A binder for this site on a type II toxin-antitoxin system PemK/MazF family toxin faces mixed chemistry: strands bearing leucine, methionine and valine lie beside loops bearing lysine. Covering nonpolar surface is favorable, but any charge or backbone group that loses its water in the process needs a new partner.

The target sequence is: MNKGEIILVTFPFTDLSGSKLRPALVLAADRDDVTVAFITTNLQQVNNTDMFVQKSTTNGLKKDSIVKLNKIATLDYSLIMGSVGLLVENELKEVDRKLLLIFNIKDS

The binder is a nanobody, starting from this sequence: QLQLVESGGGLVQAGGSMRLSCAASGSVAGYYMGWHRQAPGKQRELVAAIKNERIDYDDSVKGRFTISRDNTKNTVYLQMNSLKVEDTAVYYCARVEYEDEWYAYWGQGTQVTVSS

Co-folded model of the target and the binder:
Amino acid sequence: MNKGEIILVTFPFTDLSGSKLRPALVLAADRDDVTVAFITTNLQQVNNTDMFVQKSTTNGLKKDSIVKLNKIATLDYSLIMGSVGLLVENELKEVDRKLLLIFNIKDS
Amino acid sequence: QLQLVESGGGLVQAGGSMRLSCAASGSVAGYYMGWHRQAPGKQRELVAAIKNERIDYDDSVKGRFTISRDNTKNTVYLQMNSLKVEDTAVYYCARVEYEDEWYAYWGQGTQVTVSS
Repeated sequence: MNKGEIILVTFPFTDLSGSKLRPALVLAADRDDVTVAFITTNLQQVNNTDMFVQKSTTNGLKKDSIVKLNKIATLDYSLIMGSVGLLVENELKEVDRKLLLIFNIKDS
Repeated sequence: QLQLVESGGGLVQAGGSMRLSCAASGSVAGYYMGWHRQAPGKQRELVAAIKNERIDYDDSVKGRFTISRDNTKNTVYLQMNSLKVEDTAVYYCARVEYEDEWYAYWGQGTQVTVSS
């Protein structure tokens, strides 16, 4: 798992009807866990920290989407189905810029 | 309603080979199909996945396991070679699809036991 991958995540504790999957952007990964920001197709509630991503064969998304960079979770690898794609370089730069804003980190 | 039925599991000696099958009640062509496993006391982990021509393997099984499919039989296979004791687990088949949202269907699992 590498930063910039778009993965599908199961939420068995929050979806009692079955194995619904949510797309998520990998922000960081180590041996034990992966940290992600969740992705939604609900384009009507966009915050200034949200990031629009147009669907593409490269990123694997099926609809234009919003990365909710303020909805971050650290997940066990057991929740991950697999990778469907990657963000491209300019999208990753925008992710970084917005993460600095969200965490109130000054770029020196 | 889609059903996935795994078969082919059992007891095998270390270094041996085994082929798992996942029979689907519907098409497997064009879908993300995956094999996952869960060892006793451990969490479920991805083993292998296939979608169209893209195939992904977990690093622990690369070079030893091969995922394939037969679209005419609606069946996905996992050929397991050079089996190790640590490959002992229940193996699950999954199909991932998208309509209005992403959804996974799971089989019941098949036990693979590798003896030393």

All structures and effects on binding described here are a prediction model's presumably reasonable estimates, and none has been measured. Numbering runs sequentially along each chain, and residues belong to the binder unless assigned to the target.

At the start, CDR3 lies along target S19, K20 and L21, while Y32 in CDR1 and the framework residues H36 and W106 gather around target M81. Each step is compared with the current lead, and its mutations are kept only if it ranks better.

The first step, Y98R, ranks worse than the starting design. In CDR3, Y98 rests against target K62 and K63. The arginine variant cannot be placed reliably, but repulsion from those lysines is a plausible cause.

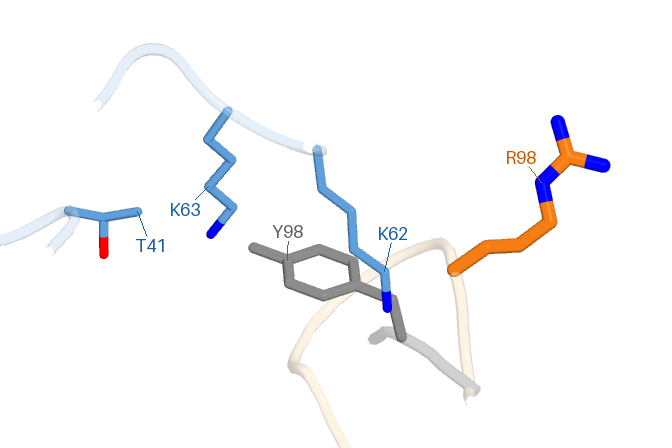
Y98R near target K62 and K63, with the old side chain gray, the new one orange and target residues blue. Throughout, dashed lines are the polar contacts of just the one model drawn; only those that persist from model to model count as bonds in the text.

With Y31H+D56N+W102Y, predicted affinity rises, and this variant becomes the current lead. Y102 preserves the tryptophan's packing against target L8, L21, P23 and K62 and its backbone hydrogen bond with target L21, and adds a bond to the backbone of target K62. In CDR2, N56 grazes target E5 and S83, where aspartate has no lasting contact and may be repelled by the glutamate. Position 31 stays disengaged. Elsewhere, K51 bonds to the backbone of target G60, and R54 settles against target G85 and L86. No single mutation can take the credit.

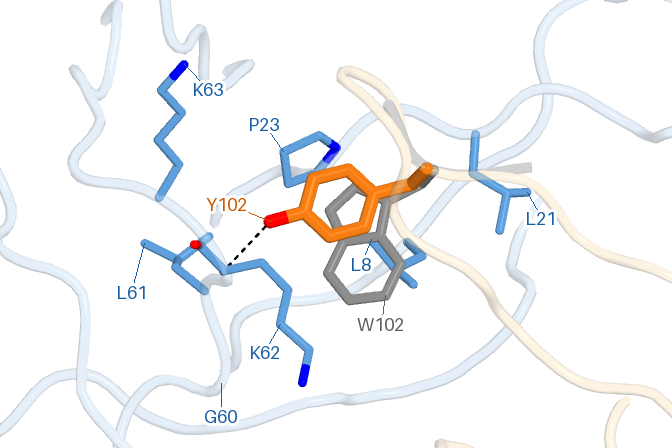
W102Y among target L8, L21, P23 and K62.

G30D+A104L underperforms in silico. Position 30 in CDR1 only brushes target K62 either way. Like alanine, L104 pairs its backbone with that of target S19 and touches target L21 and M81. K51 loses its bond to target G60, but the contacts at the mutated positions do not explain the decline.

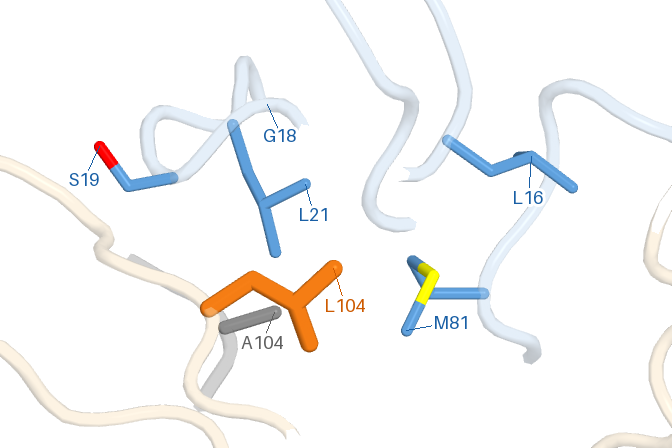
A104L beside target S19, L21 and M81.

N56Q+Y102N+Y103F is predicted to be severely damaging, and no dependable complex emerges. Asparagine is small and polar, a poor substitute for a ring lying on target L8, L21 and P23. That is the likeliest cause, although Y103, which leans on target K20, and N56 change at the same time.

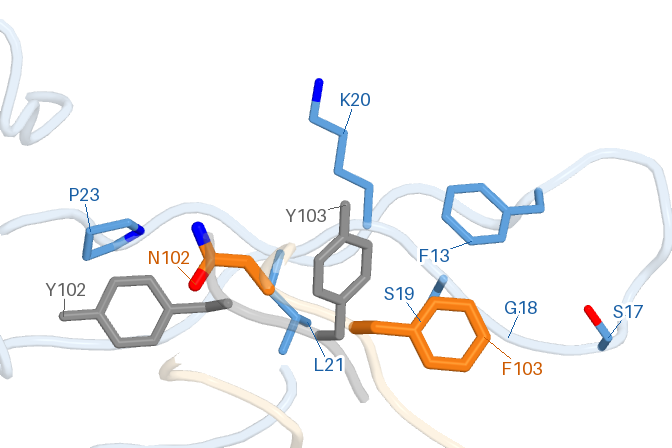
Y102N and Y103F near target K20, L21 and P23.

Y32R ranks far worse. The tyrosine covers target M81, G82 and V84 and hydrogen-bonds to the methionine's backbone. The variant's placement is uncertain, but arginine would presumably bring an unpaired charge onto this largely nonpolar strand.

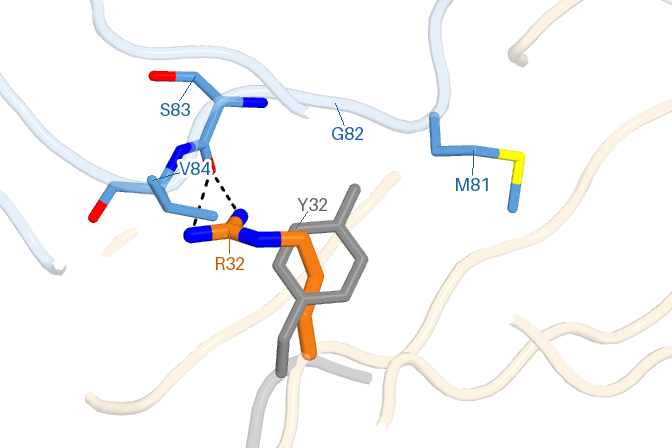
Y32R beside target M81, G82 and V84.

Predicted affinity falls with R54S. The long arginine in CDR2 lies against target G85 and L86, whereas serine makes no persistent contact. Arginine's value here seems to come from reach and packing, since it forms no salt bridge.

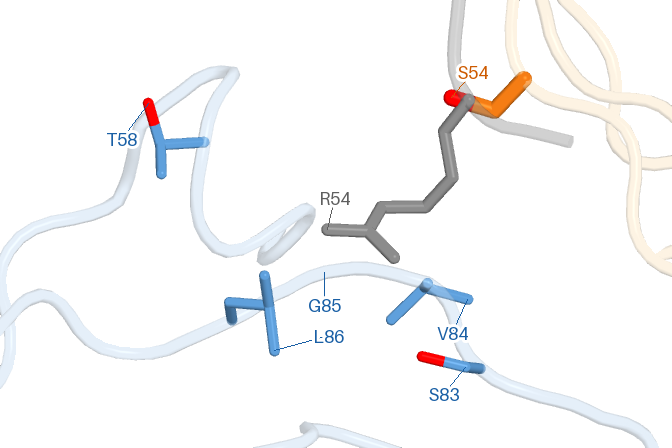
R54S near target G85 and L86.

G30P+V96T+Y103P is predicted to be very harmful, leaving no trustworthy binding geometry. Threonine puts a hydroxyl where V96 meets target L8 and L21. P103 removes the ring that rests on target K20, and either proline could distort its loop. These effects cannot be separated.

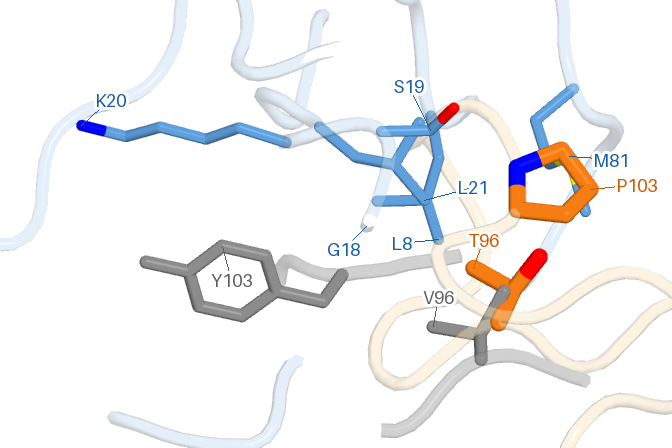
V96T and Y103P, laid onto the earlier design's pose, near target L8, K20 and L21.

Y102M ranks far worse, and the model cannot settle on a complex. Methionine is hydrophobic but flexible, with neither a flat face nor a hydroxyl. As a lone mutation, it suggests that hydrophobicity is not enough for the surface formed by target L8, L21, P23 and K62.

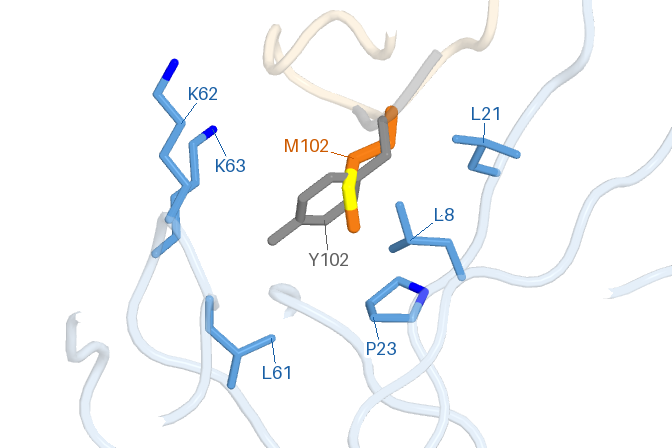
Y102M among target L8, L21, P23 and K62.

With Y102T, predicted affinity falls steeply, again without a reliable structure. Threonine has a hydroxyl, but is probably too short either to cover the target's leucines or to reach the backbone of target K62 as tyrosine does.

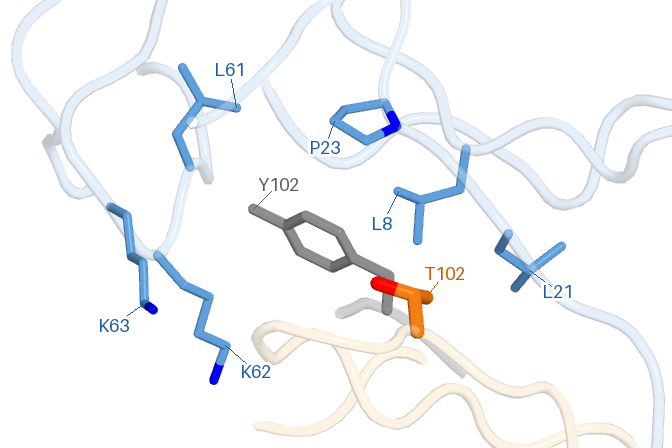
Y102T among target L8, L21, P23 and K62.

R54S+Y103W+A104S underperforms badly in silico, and its contacts cannot be assigned with confidence. R54S is already unfavorable alone. A bulkier ring at target K20 and a polar serine against target L21 and M81 may each add to the cost.

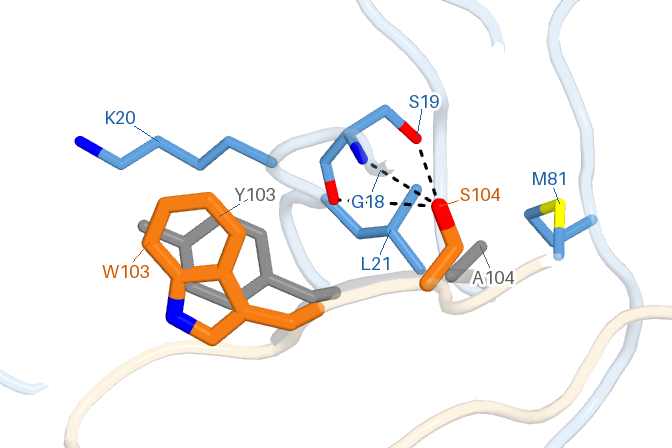
A104S and Y103W near target S19, K20, L21 and M81.

K51L+E101D+A104P is predicted to be strongly damaging. With no credible complex to inspect, only the old contacts offer clues. Leucine cannot make the lysine's bond to target G60, aspartate shortens the side chain that forms a salt bridge with target K20, and proline lacks the amide hydrogen for backbone pairing with target S19. Which loss matters is unresolved.

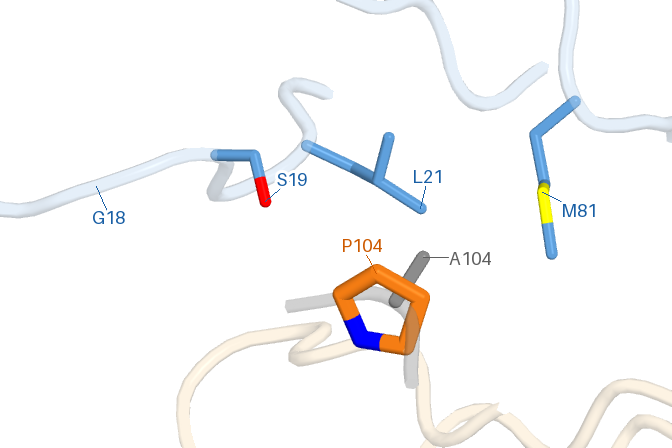
A104P beside target S19, L21 and M81.

Y32L outperforms the current lead in silico and replaces it. Leucine stays on target G82 and V84 but gives up the tyrosine's hydrogen bond and packing with target M81. The CDR2 contacts also change: R54 extends onto target S83 and V84, N56 hydrogen-bonds to target E5, and K51 releases target G60. A smaller nonpolar side chain may let the neighboring loop sit closer to the strand.

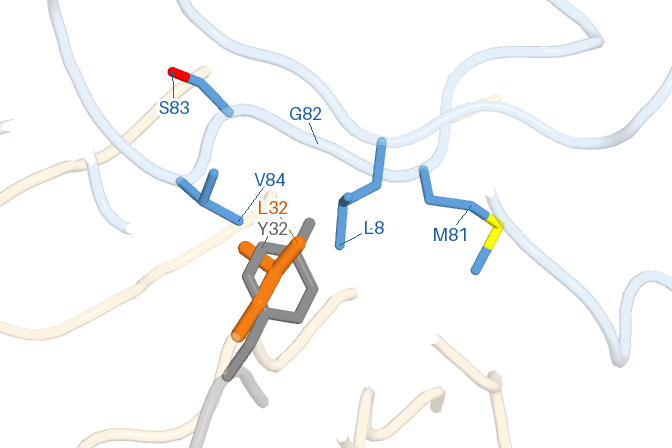
Y32L beside target M81, G82 and V84.

L32Y+Y102K+A104Q ranks far worse and yields no well-defined complex. It undoes the preceding gain, puts a charge in place of the ring on the target's nonpolar patch, and brings a larger, polar side chain to target L21. Any of these could contribute.

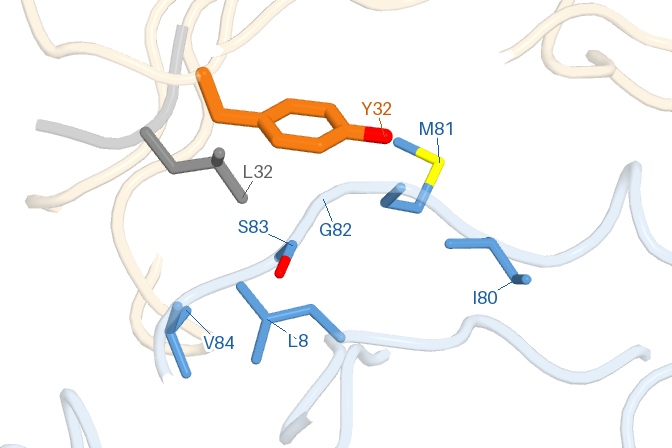
L32Y near target M81, G82 and V84.

Y102W+A104P is predicted to be advantageous, and both mutations are carried forward. W102 retains target L8, L21 and K62 and the backbone pairing with target L21, but loses target P23 and the hydrogen bond to target K62. P104 gives up the bond to target S19 and now touches target M81 as well as L21, while N56 gains contact with target M1. Extra packing and a stiffer loop may repay the lost bonds, though neither mutation is isolated. Proline can evidently fit here, which turns suspicion toward K51L or E101D in the earlier combination, albeit on a different background.

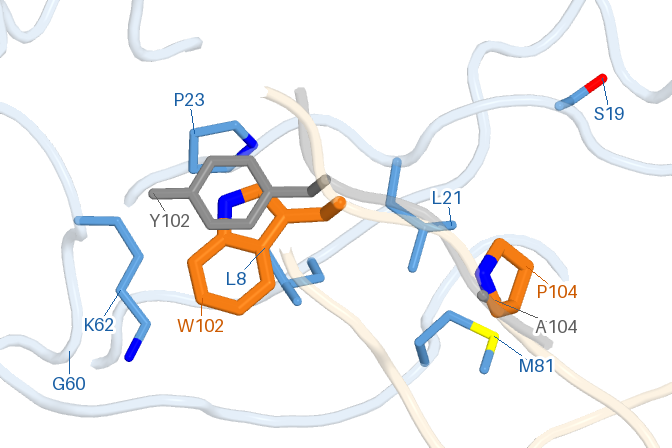
Y102W and A104P among target L8, L21, K62 and M81.

Predicted affinity falls sharply with N56S+Y103D+P104G. Serine loses the asparagine's hold on target M1, E5 and S83, and D103 only skims the stretch where tyrosine rests on target K20. Glycine restores the backbone bond to target S19 but has no side chain for target L21 and M81. That bond and new packing by V96 and W102 apparently fail to compensate, and K51 also loses a bond to the backbone of target V84.

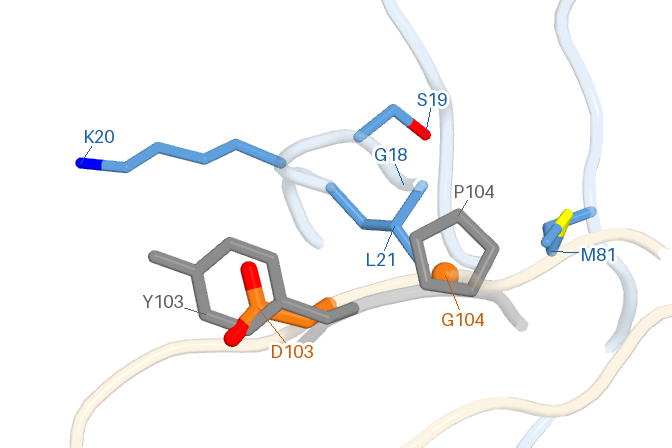
P104G and Y103D near target S19, K20, L21 and M81.

L32I+Y103F ranks worse. Isoleucine adds target L8 and S83 to the leucine's contacts, and framework E45 and L46 reach target S78 and I80, respectively. However, F103 slips off target K20, and N56 loses its bond to the backbone of target S83. Either mutation may be responsible, and broader contact need not mean a better fit.

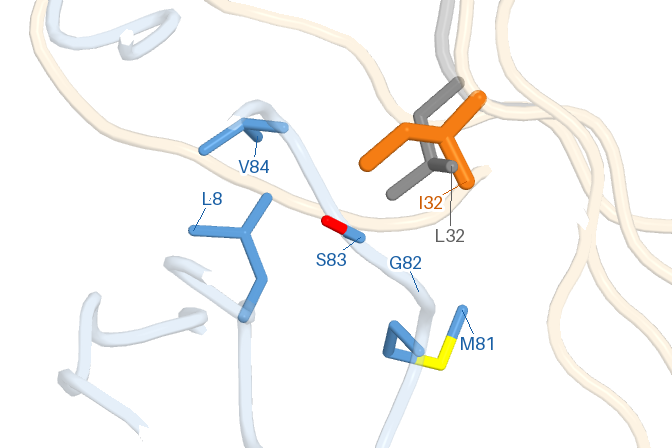
L32I among target L8, G82, S83 and V84.

The best design overall comes from the Y102W+A104P step and differs from the start by Y31H+Y32L+D56N+A104P. It ranks far better than the start, and its interface is predicted with moderate confidence.

Its sequence is: QLQLVESGGGLVQAGGSMRLSCAASGSVAGHLMGWHRQAPGKQRELVAAIKNERINYDDSVKGRFTISRDNTKNTVYLQMNSLKVEDTAVYYCARVEYEDEWYPYWGQGTQVTVSS

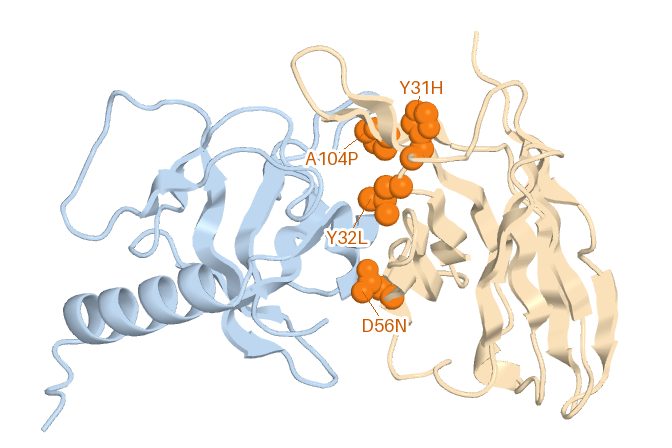
The final complex, with the target pale blue, the binder pale orange and side chains that differ from the start as orange spheres.

The predictions favor an aromatic residue, tryptophan or tyrosine, at position 102, lying on target L8 and L21 and pairing its backbone with the latter. Along the target strand from G82 to L86, they prefer leucine at binder position 32 and a long arginine at 54. Beside target K62, they prefer tyrosine to arginine at binder position 98. Combined mutations give weaker support to N56 for hydrogen bonds, E101 and Y103 against target K20, and compact nonpolar residues on target L21, namely valine at 96 and proline or alanine at 104. The changes to avoid are arginine at 32 or 98, a short side chain at 54, and loss of the aromatic ring at 102.